Scientist: What is the target?

Colleague: A DUF6876 domain-containing protein, or possibly one domain of it. The site combines a loop, a helical face and a nearby strand.

Scientist: Here is the target sequence: MTLSKSDLSQFYGTTAYHPWSILFRNMFLTDGAKHVAEEGNAYWLMDAIASHQPDCLKHQMLREIQFWKLERKGNGAVLTCKKDSGHKPTVRQEIEFTDFPLDEIALYVAPIDDRRYVIMLPTEN

And the starting antibody Fv: VH: EVQLQESGPGLVQPSQSLSITCTVSGFSDTFKIDHWVRQSPGKGLEWLGVILQHGTTYYNAAFISRLSISKDNSKSQVFFKMNSLQTNDTAIYFCVRQYFLLRALYYWGQGTLVTVSA VL: DVLMTQTPLSLPVSLGDQASISCRSSQTFLLSIGPYYLEWYLQKPGQSPKLLIYKISNRASGVPDRFSGSGSGTDFTLKISRVEAADLGVYYCFQGFHLPLTFGGGTKLEIK

Predicted structure:
């Protein structure tokens, strides 16, 4: 509940890849992503990103890196995934309500190996 | 408001199959994770399985040999099928939609009673 | 499978009493990070279960502050500070950390 933007600047790499859900067993969090999930009450955001992976992984560019962004809009938010910063979103999901504490956040998804993927802060890439 | 309605057969004979349809209505987003839970006399609440948005399922191992969960997102329906029913499968069967923000089993149908009797 | 053991199975009370319901898991959830959490449900006669508490201690929307949840590891407690007629029914704890997801056996809160 006390996530701040300045807290995110502490994360440059990760000490481990952290599982968080038995429903998304091939997905992991870096130290920074785990901090967002815990301090922002945002494990639901990690679930949302993970739930889109079957669709995302149909695209060759998204198997190499994915650019996720959550932007607050009114009482809710818009979640997007892009192939690159200059592309149209491949995924766009409106979220009707959220108490996410920041106006926006960026997260990347990248492969660990052929089958496993990690959600990370951009500074941890 | 999200609402779930189970539709099932009521009475089933032993050894037959059970099919229940759960219809979801209201303001539902694309994050659709649906569970099945039953409630029987003496056993209380038992979690049976879950289907994720894209169709992946996880089943309680005690039921996996005879249970199948599927869905049709275009119709907002989730399907439950269980084979080889016996009298101890008599229960109220619920479909349950997870509320993603709370990560909790929040939206419950009213349940449908299934009686297995010869 | 994680066994969730509730005590007592039946809890007779007078209106206005405090009530305390215990839930113990057969495995520790200390350091567990799962898709769900330790939750509490109330089922009133003829109704579906309703979420009372999620994430051990957070009240769901519309749940009065006389309900409180606590605990960690293997031991969890639901307390009701002043029981009202609307609180009567069966309470279930639930673990969302390990498959299969499991409920406690229930505690019936009833009038003496």
């Amino acid at each position: 509940m006390t996530l701040s933007k300045s807290d995110l600047s502490q994360f440059y790499g990760t000490t481990a890849y952290h599982p968080w859900s038995i429903l998304f067993r091939n997905m992991f969090l870096t130290d920074g992503a785990k901090h967002v999930a815990e301090e922002g009450n945002a494990y639901w955001l990690m679930d949302a990103i993970a739930s889109h992976q079957p669709d995302c992984l149909k695209h060759q560019m998204l198997r190499e890196i994915q650019f996720w962004k959550l932007e607050r809009k009114g009482n809710g938010a818009v979640l997007t995934c892009k192939k690159d910063s200059g592309h149209k979103p491949t995924v766009r999901q409106e979220i009707e309500f959220t108490d996410f504490p920041l106006d926006e956040i960026a997260l990347y998804v990248a492969p660990i190996d052929d089958r496993r993927y990690v959600i990370m802060l951009p500074t941890e890439n | 408001e999200v609402q779930l309605q189970e539709s099932g057969p009521g009475l089933v004979q032993p050894s037959q199959s059970l099919s229940i349809t759960c219809t979801v209505s209201g303001f539902s987003d694309t994050f659709k994770i649906d569970h099945w839970v039953r409630q029987s006399p003496g056993k209380g609440l038992e979690w049976l399985g879950v289907i994720l948005q894209h169709g992946t399922t996880y089943y309680n191992a005690a039921f996996i040999s005879r249970l199948s969960i599927s869905k049709d997102n275009s119709k907002s329906q989730v399907f439950f099928k269980m084979n080889s029913l016996q009298t101890n499968d008599t229960a109220i069967y619920f479909c349950v939609r997870q509320y993603f923000l709370l990560r909790a089993l929040y939206y419950w149908g009213q349940g449908t009673l299934v009686t297995v009797s010869a | 499978d994680v066994l969730m053991t509730q005590t007592p199975l039946s809890l007779p009370v007078s209106l206005g009493d405090q009530a305390s319901i215990s839930c113990r898991s057969s495995q520790t959830f200390l350091l567990s990070i799962g898709p769900y959490y330790l939750e509490w449900y109330l089922q009133k006669p003829g109704q579906s279960p309703k979420l009372l508490i999620y994430k051990i201690s957070n009240r769901a929307s519309g749940v009065p502050d006389r309900f409180s949840g606590s605990g960690s590891g293997t031991d969890f407690t639901l307390k009701i500070s002043r029981v009202e007629a609307a609180d009567l029914g069966v309470y279930y704890c639930f673990q969302g950390f390990h498959l299969p997801l499991t409920f406690g056996g229930g505690t019936k809160l009833e009038i003496k």

Colleague: Numbering runs sequentially along each chain. Binder residues carry VH or VL; all others are the target's. Every structure and outcome here is a computed estimate, not a measurement.

Scientist: The first step pairs VH F100G with VL Y36F. VH Phe100 rests on Trp44 and Ile95, and VL Tyr36 on Leu23. Which binds more strongly, variant or start?

Colleague: The start, by a wide predicted margin. The variant has no reliable placement. Glycine strips a ring from a hydrophobic patch, a plausible cause, though the edits aren't separated.

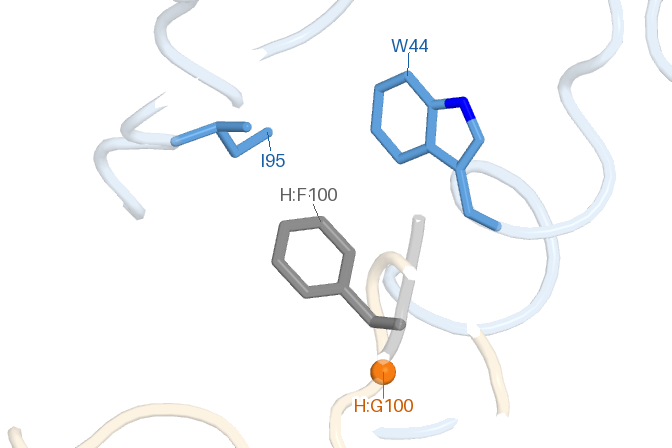
VH F100G near Trp44 and Ile95, with the old side chain gray, the new orange and target residues blue. Here and below, any dashes link polar atoms that lie close in one sampled model; the text follows the consensus of the predictions, so the two can differ.

Scientist: VL His98 only grazes Ile22. Should VL H98Y be avoided?

Colleague: Not necessarily; it's predicted to be neutral, and the start remains the current lead. Tyrosine also just grazes Ile22. VH Arg103 gains a hydrogen bond to the Trp20 backbone, without evident benefit.

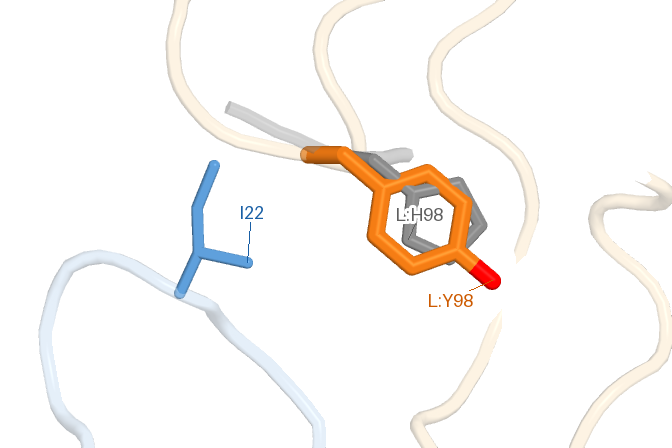
VL H98Y beside Ile22.

Scientist: Next come VH F27D and VH L101P. VH Phe27 has no lasting target contact, while VH Leu101 lies against Trp44, Phe97 and Thr98. Upgrade or downgrade?

Colleague: A large predicted downgrade, with no dependable binding arrangement. Proline may distort CDR-H3, or aspartate may unsettle CDR-H1 by replacing a supporting ring.

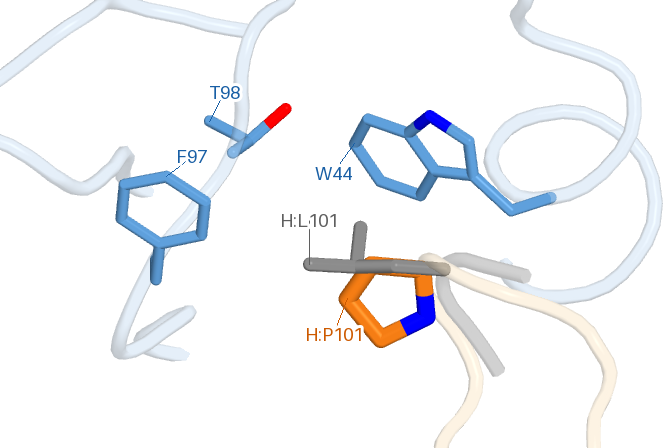
VH L101P with Trp44, Phe97 and Thr98.

Scientist: Back to VL His98, at the edge of Ile22. What happens with VL H98F?

Colleague: Predicted binding is roughly unchanged, so the edit isn't kept. Phenylalanine also skims Ile22, suggesting this position is too peripheral for the choice of ring to matter.

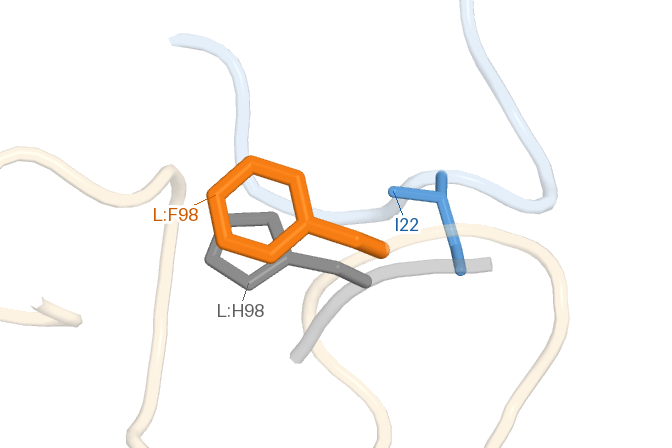
VL H98F beside Ile22.

Scientist: VH His54 touches Pro54, and VL Leu99 touches Ile22. How does VH H54F with VL L99Y rank against the current lead?

Colleague: The current lead is predicted to bind far more strongly, and the variant's position is uncertain. Phenylalanine lacks histidine's hydrogen-bonding nitrogens, and tyrosine may crowd Ile22. Either could matter.

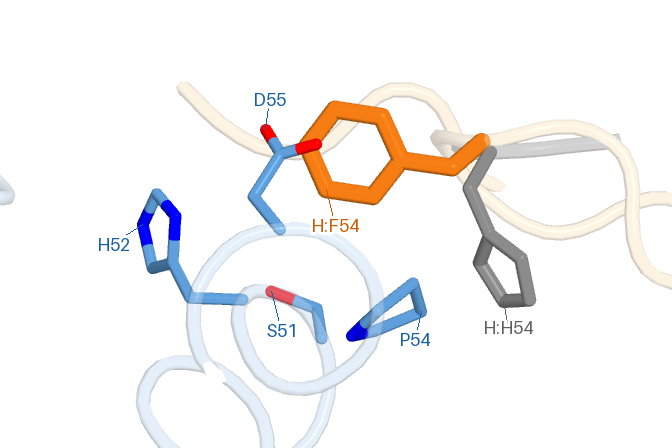
VH H54F with Ser51, His52, Pro54 and Asp55.

Scientist: Should VL Y36R be avoided, given that VL Tyr36 sits against Leu23?

Colleague: No, it boosts predicted binding and becomes the current lead. VL Arg36 makes no lasting target contact, so direct interactions don't explain the gain. Perhaps CDR-L1 settles differently against the target.

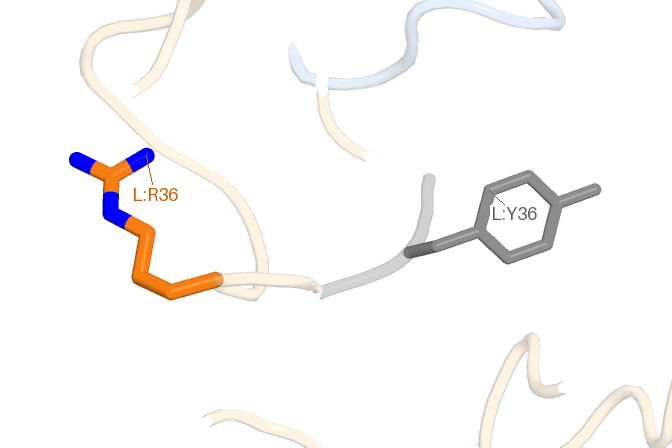
VL Y36R, with the old binder overlaid on the new pose and no target residue near enough to draw.

Scientist: VL Tyr37 brushes Asp47. Is VL Y37F an upgrade or a downgrade?

Colleague: A steep downgrade in the prediction. The phenylalanine brushes Trp20 instead. VH Arg103 gains contact with Tyr43, Trp44 and Asp47, but VH His54 loses Asp55, and VL Leu31 loses Trp20 and Ser21. The missing hydroxyl may have helped align the interface.

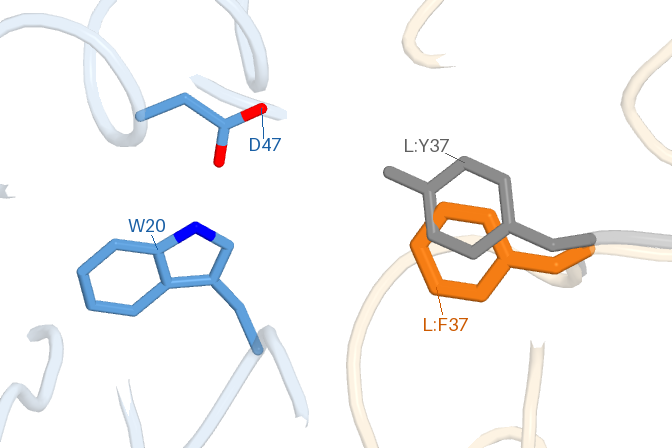
VL Y37F with Trp20 and Asp47.

Scientist: VL Gly34 forms a backbone hydrogen bond with Tyr43. What happens with VL G34I?

Colleague: Predicted binding gets much weaker. Isoleucine loses that bond and only skims Pro19, Trp20 and Ile22, while VL Leu31 leaves Pro19, Trp20 and Ser21. A new salt bridge from VH Arg103 to Asp47 doesn't compensate. The loop probably needs glycine's small size or backbone freedom.

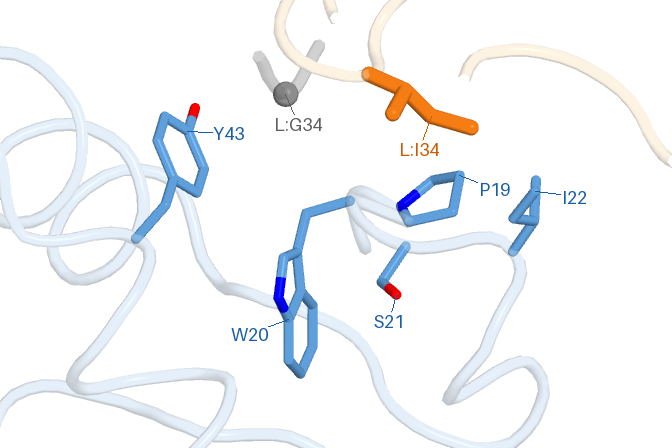
VL G34I with Pro19, Trp20, Ser21, Ile22 and Tyr43.

Scientist: VL Leu30 grazes Ile22, and VL Ile33 nestles against His18, Pro19, Trp20 and Lys34. Which binds more strongly, VL L30Q with VL I33L or the current lead?

Colleague: The current lead, by far, in the prediction. The variant can't be placed with confidence. Leucine branches differently from isoleucine and may fit poorly, or glutamine may remove hydrophobic support from the loop.

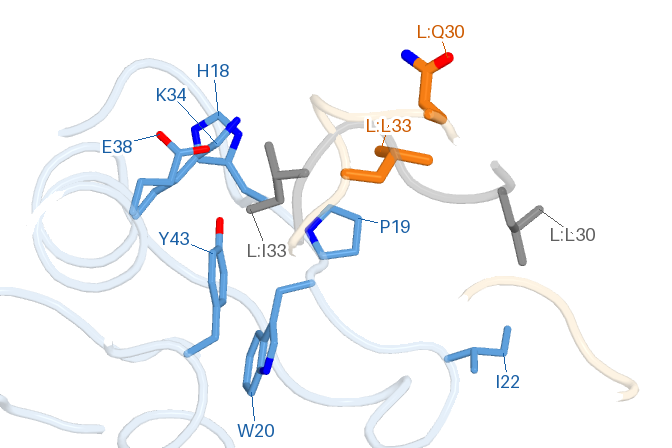
VL I33L and VL L30Q with nearby residues including His18, Pro19, Trp20, Ile22 and Lys34.

Scientist: VL Leu31 covers Pro19, Trp20 and Ser21, next to VL Leu30 and its light touch on Ile22. Should VL L30F with VL L31E be avoided?

Colleague: Yes, predicted binding drops sharply. Neither new residue holds a target contact, and VL Ile33 loses His18, Trp20 and Lys34. Glutamate likely suits this largely nonpolar surface poorly, though the phenylalanine could contribute.

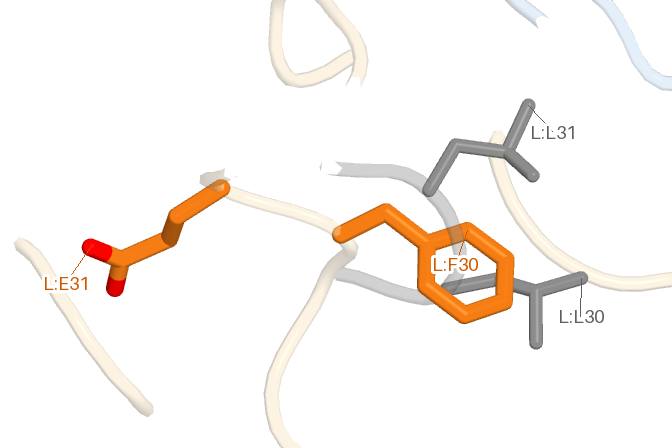
VL L31E and VL L30F, with the old binder overlaid on the new pose and no target residue near enough to draw.

Scientist: VH Tyr58 lies against Leu23 and Arg25 and hydrogen-bonds to the Leu23 backbone. VL Leu101 just reaches Ile22. Is VH Y58D with VL L101M an upgrade or a downgrade?

Colleague: A predicted upgrade, and both edits join the current lead. VH Asp58 forms a salt bridge with Arg25, while VL Met101 lightly touches Ile22 and Leu23. The charge pairing may outweigh the lost tyrosine contacts, but neither edit is tested alone.

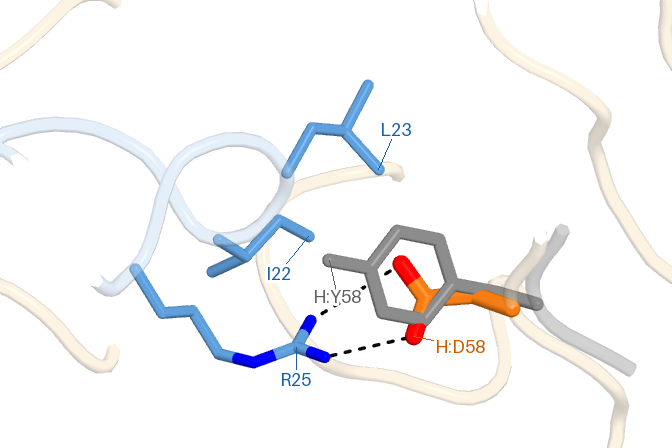
VH Y58D with Ile22, Leu23 and Arg25.

Scientist: VH Thr30 touches and hydrogen-bonds to Gln93, and VL Pro35 leans on Tyr43. What happens with VH T30L and VL P35W?

Colleague: Binding is expected to weaken greatly. VH Leu30 touches Ala48 and Gln93 without the hydrogen bond, and VL Trp35 finds no stable partner. VL Leu31 again loses Pro19, Trp20 and Ser21. Removing proline may reshape CDR-L1, although the lost bond could also count.

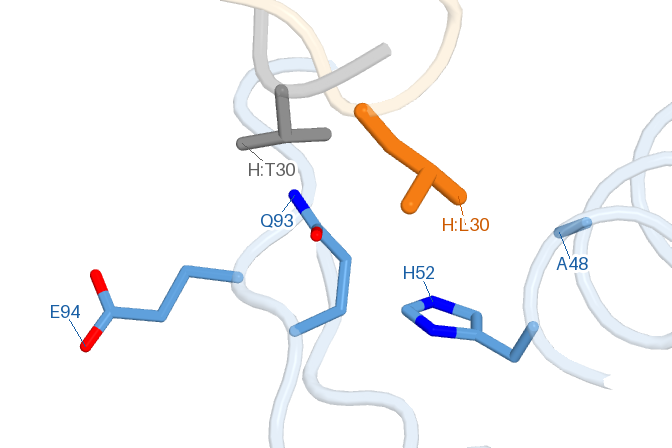
VH T30L with Ala48, His52, Gln93 and Glu94.

Scientist: VH Phe31 spans Ala48, Ser51, His52 and Gln93, and VL Gly34 has its backbone bond to Tyr43. How does VH F31V with VL G34K rank?

Colleague: The current lead appears far stronger in the prediction. VH Val31 reaches only Ala48. VL Lys34 keeps the backbone bond, yet VL Leu31 loses Pro19 and Trp20, and VH Phe100 loses Ala48, despite some new contacts elsewhere. Valine may be too small, or replacing glycine may again disturb the loop.

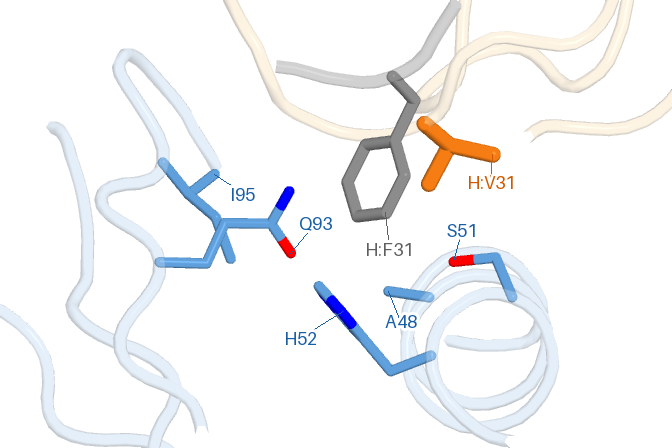
VH F31V with Ala48, Ser51, His52, Gln93 and Ile95.

Scientist: VH Gln53 has no regular target contact, and VH Leu101 now rests on Trp44. Should VH Q53H with VH L101F be avoided?

Colleague: No, the pair improves predicted binding and gives a new current lead. VH Phe101 contacts both Trp44 and Ile95, while VH His53 still has no regular partner. VH Phe100 gains Ser51 and VH Arg103 gains Leu23, though VH Phe31 loses Gln93. The larger ring plausibly covers the hydrophobic patch better, but the histidine may help indirectly.

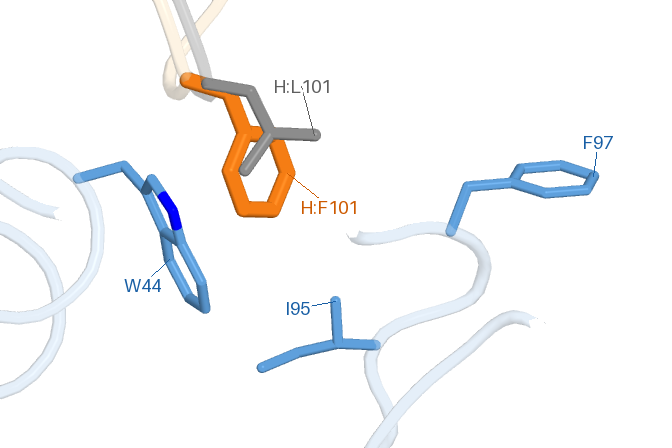
VH L101F with Trp44, Ile95 and Phe97.

Scientist: VL Pro35 still leans on Tyr43. Is VL P35R an upgrade or a downgrade?

Colleague: A large predicted downgrade, with no trustworthy placement. Together with the tryptophan variant, this suggests that proline's compact, rigid ring holds CDR-L1 in a useful shape.

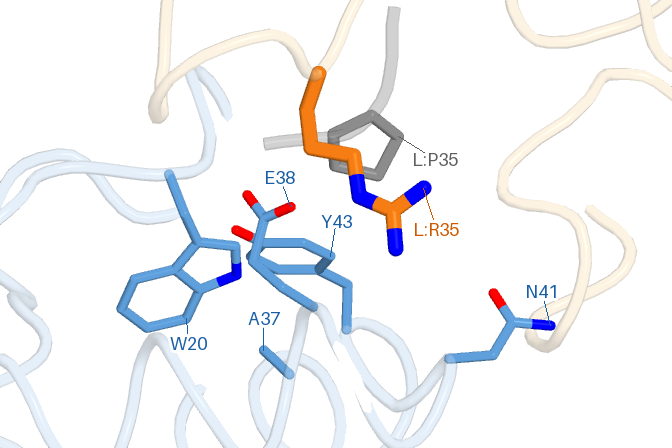
VL P35R with Trp20, Ala37, Glu38, Asn41 and Tyr43.

Scientist: Which design is best overall?

Colleague: The one carrying VH Q53H, Y58D and L101F with VL Y36R and L101M. It is predicted to bind far better than the start, with a confidently modelled interface.

Its sequence is: VH: EVQLQESGPGLVQPSQSLSITCTVSGFSDTFKIDHWVRQSPGKGLEWLGVILHHGTTDYNAAFISRLSISKDNSKSQVFFKMNSLQTNDTAIYFCVRQYFFLRALYYWGQGTLVTVSA VL: DVLMTQTPLSLPVSLGDQASISCRSSQTFLLSIGPRYLEWYLQKPGQSPKLLIYKISNRASGVPDRFSGSGSGTDFTLKISRVEAADLGVYYCFQGFHLPMTFGGGTKLEIK

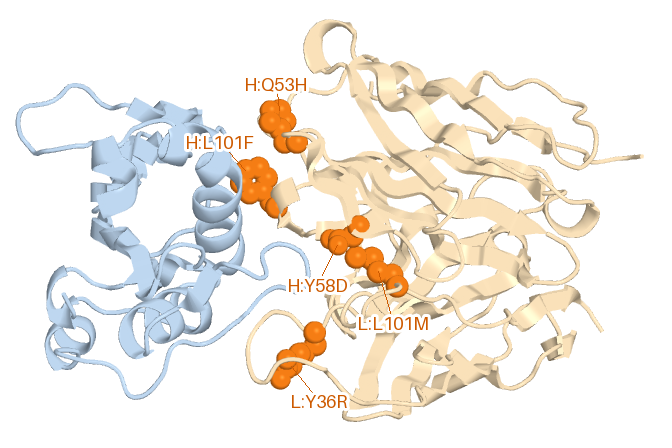
The whole final complex, with the target pale blue, the binder pale orange and side chains that differ from the start as orange spheres.

Scientist: So what does this target want from a binder?

Colleague: The predictions favor aromatic rings across the helical face and strand: VH Phe31 on Ala48, Ser51 and His52, VH Phe100 on Asp47, Ala48 and Ser51, and VH Phe101 on Trp44 and Ile95. Polar partners border them, with VH Thr30 at Gln93 and VH His54 hydrogen-bonding to Asp55 and the Ser51 backbone.

Along the target loop, they favor an acidic VH Asp58 opposite Arg25, and aliphatic side chains elsewhere: VL Leu31 and VL Ile33 around Trp20, VL Leu99 on Ile22 and VH Leu52 on Phe24. CDR-L1 does best with VL Gly34 and VL Pro35 against Tyr43, followed by VL Arg36 and VL Tyr37, while VL position 98 tolerates different rings.

They argue against replacing that glycine or proline, or removing the hydroxyl of VL Tyr37. With less certainty, since the edits come in pairs, they also discourage shrinking VH Phe31 or VH Phe100, putting proline at VH position 101, or placing a negative charge at VL position 31.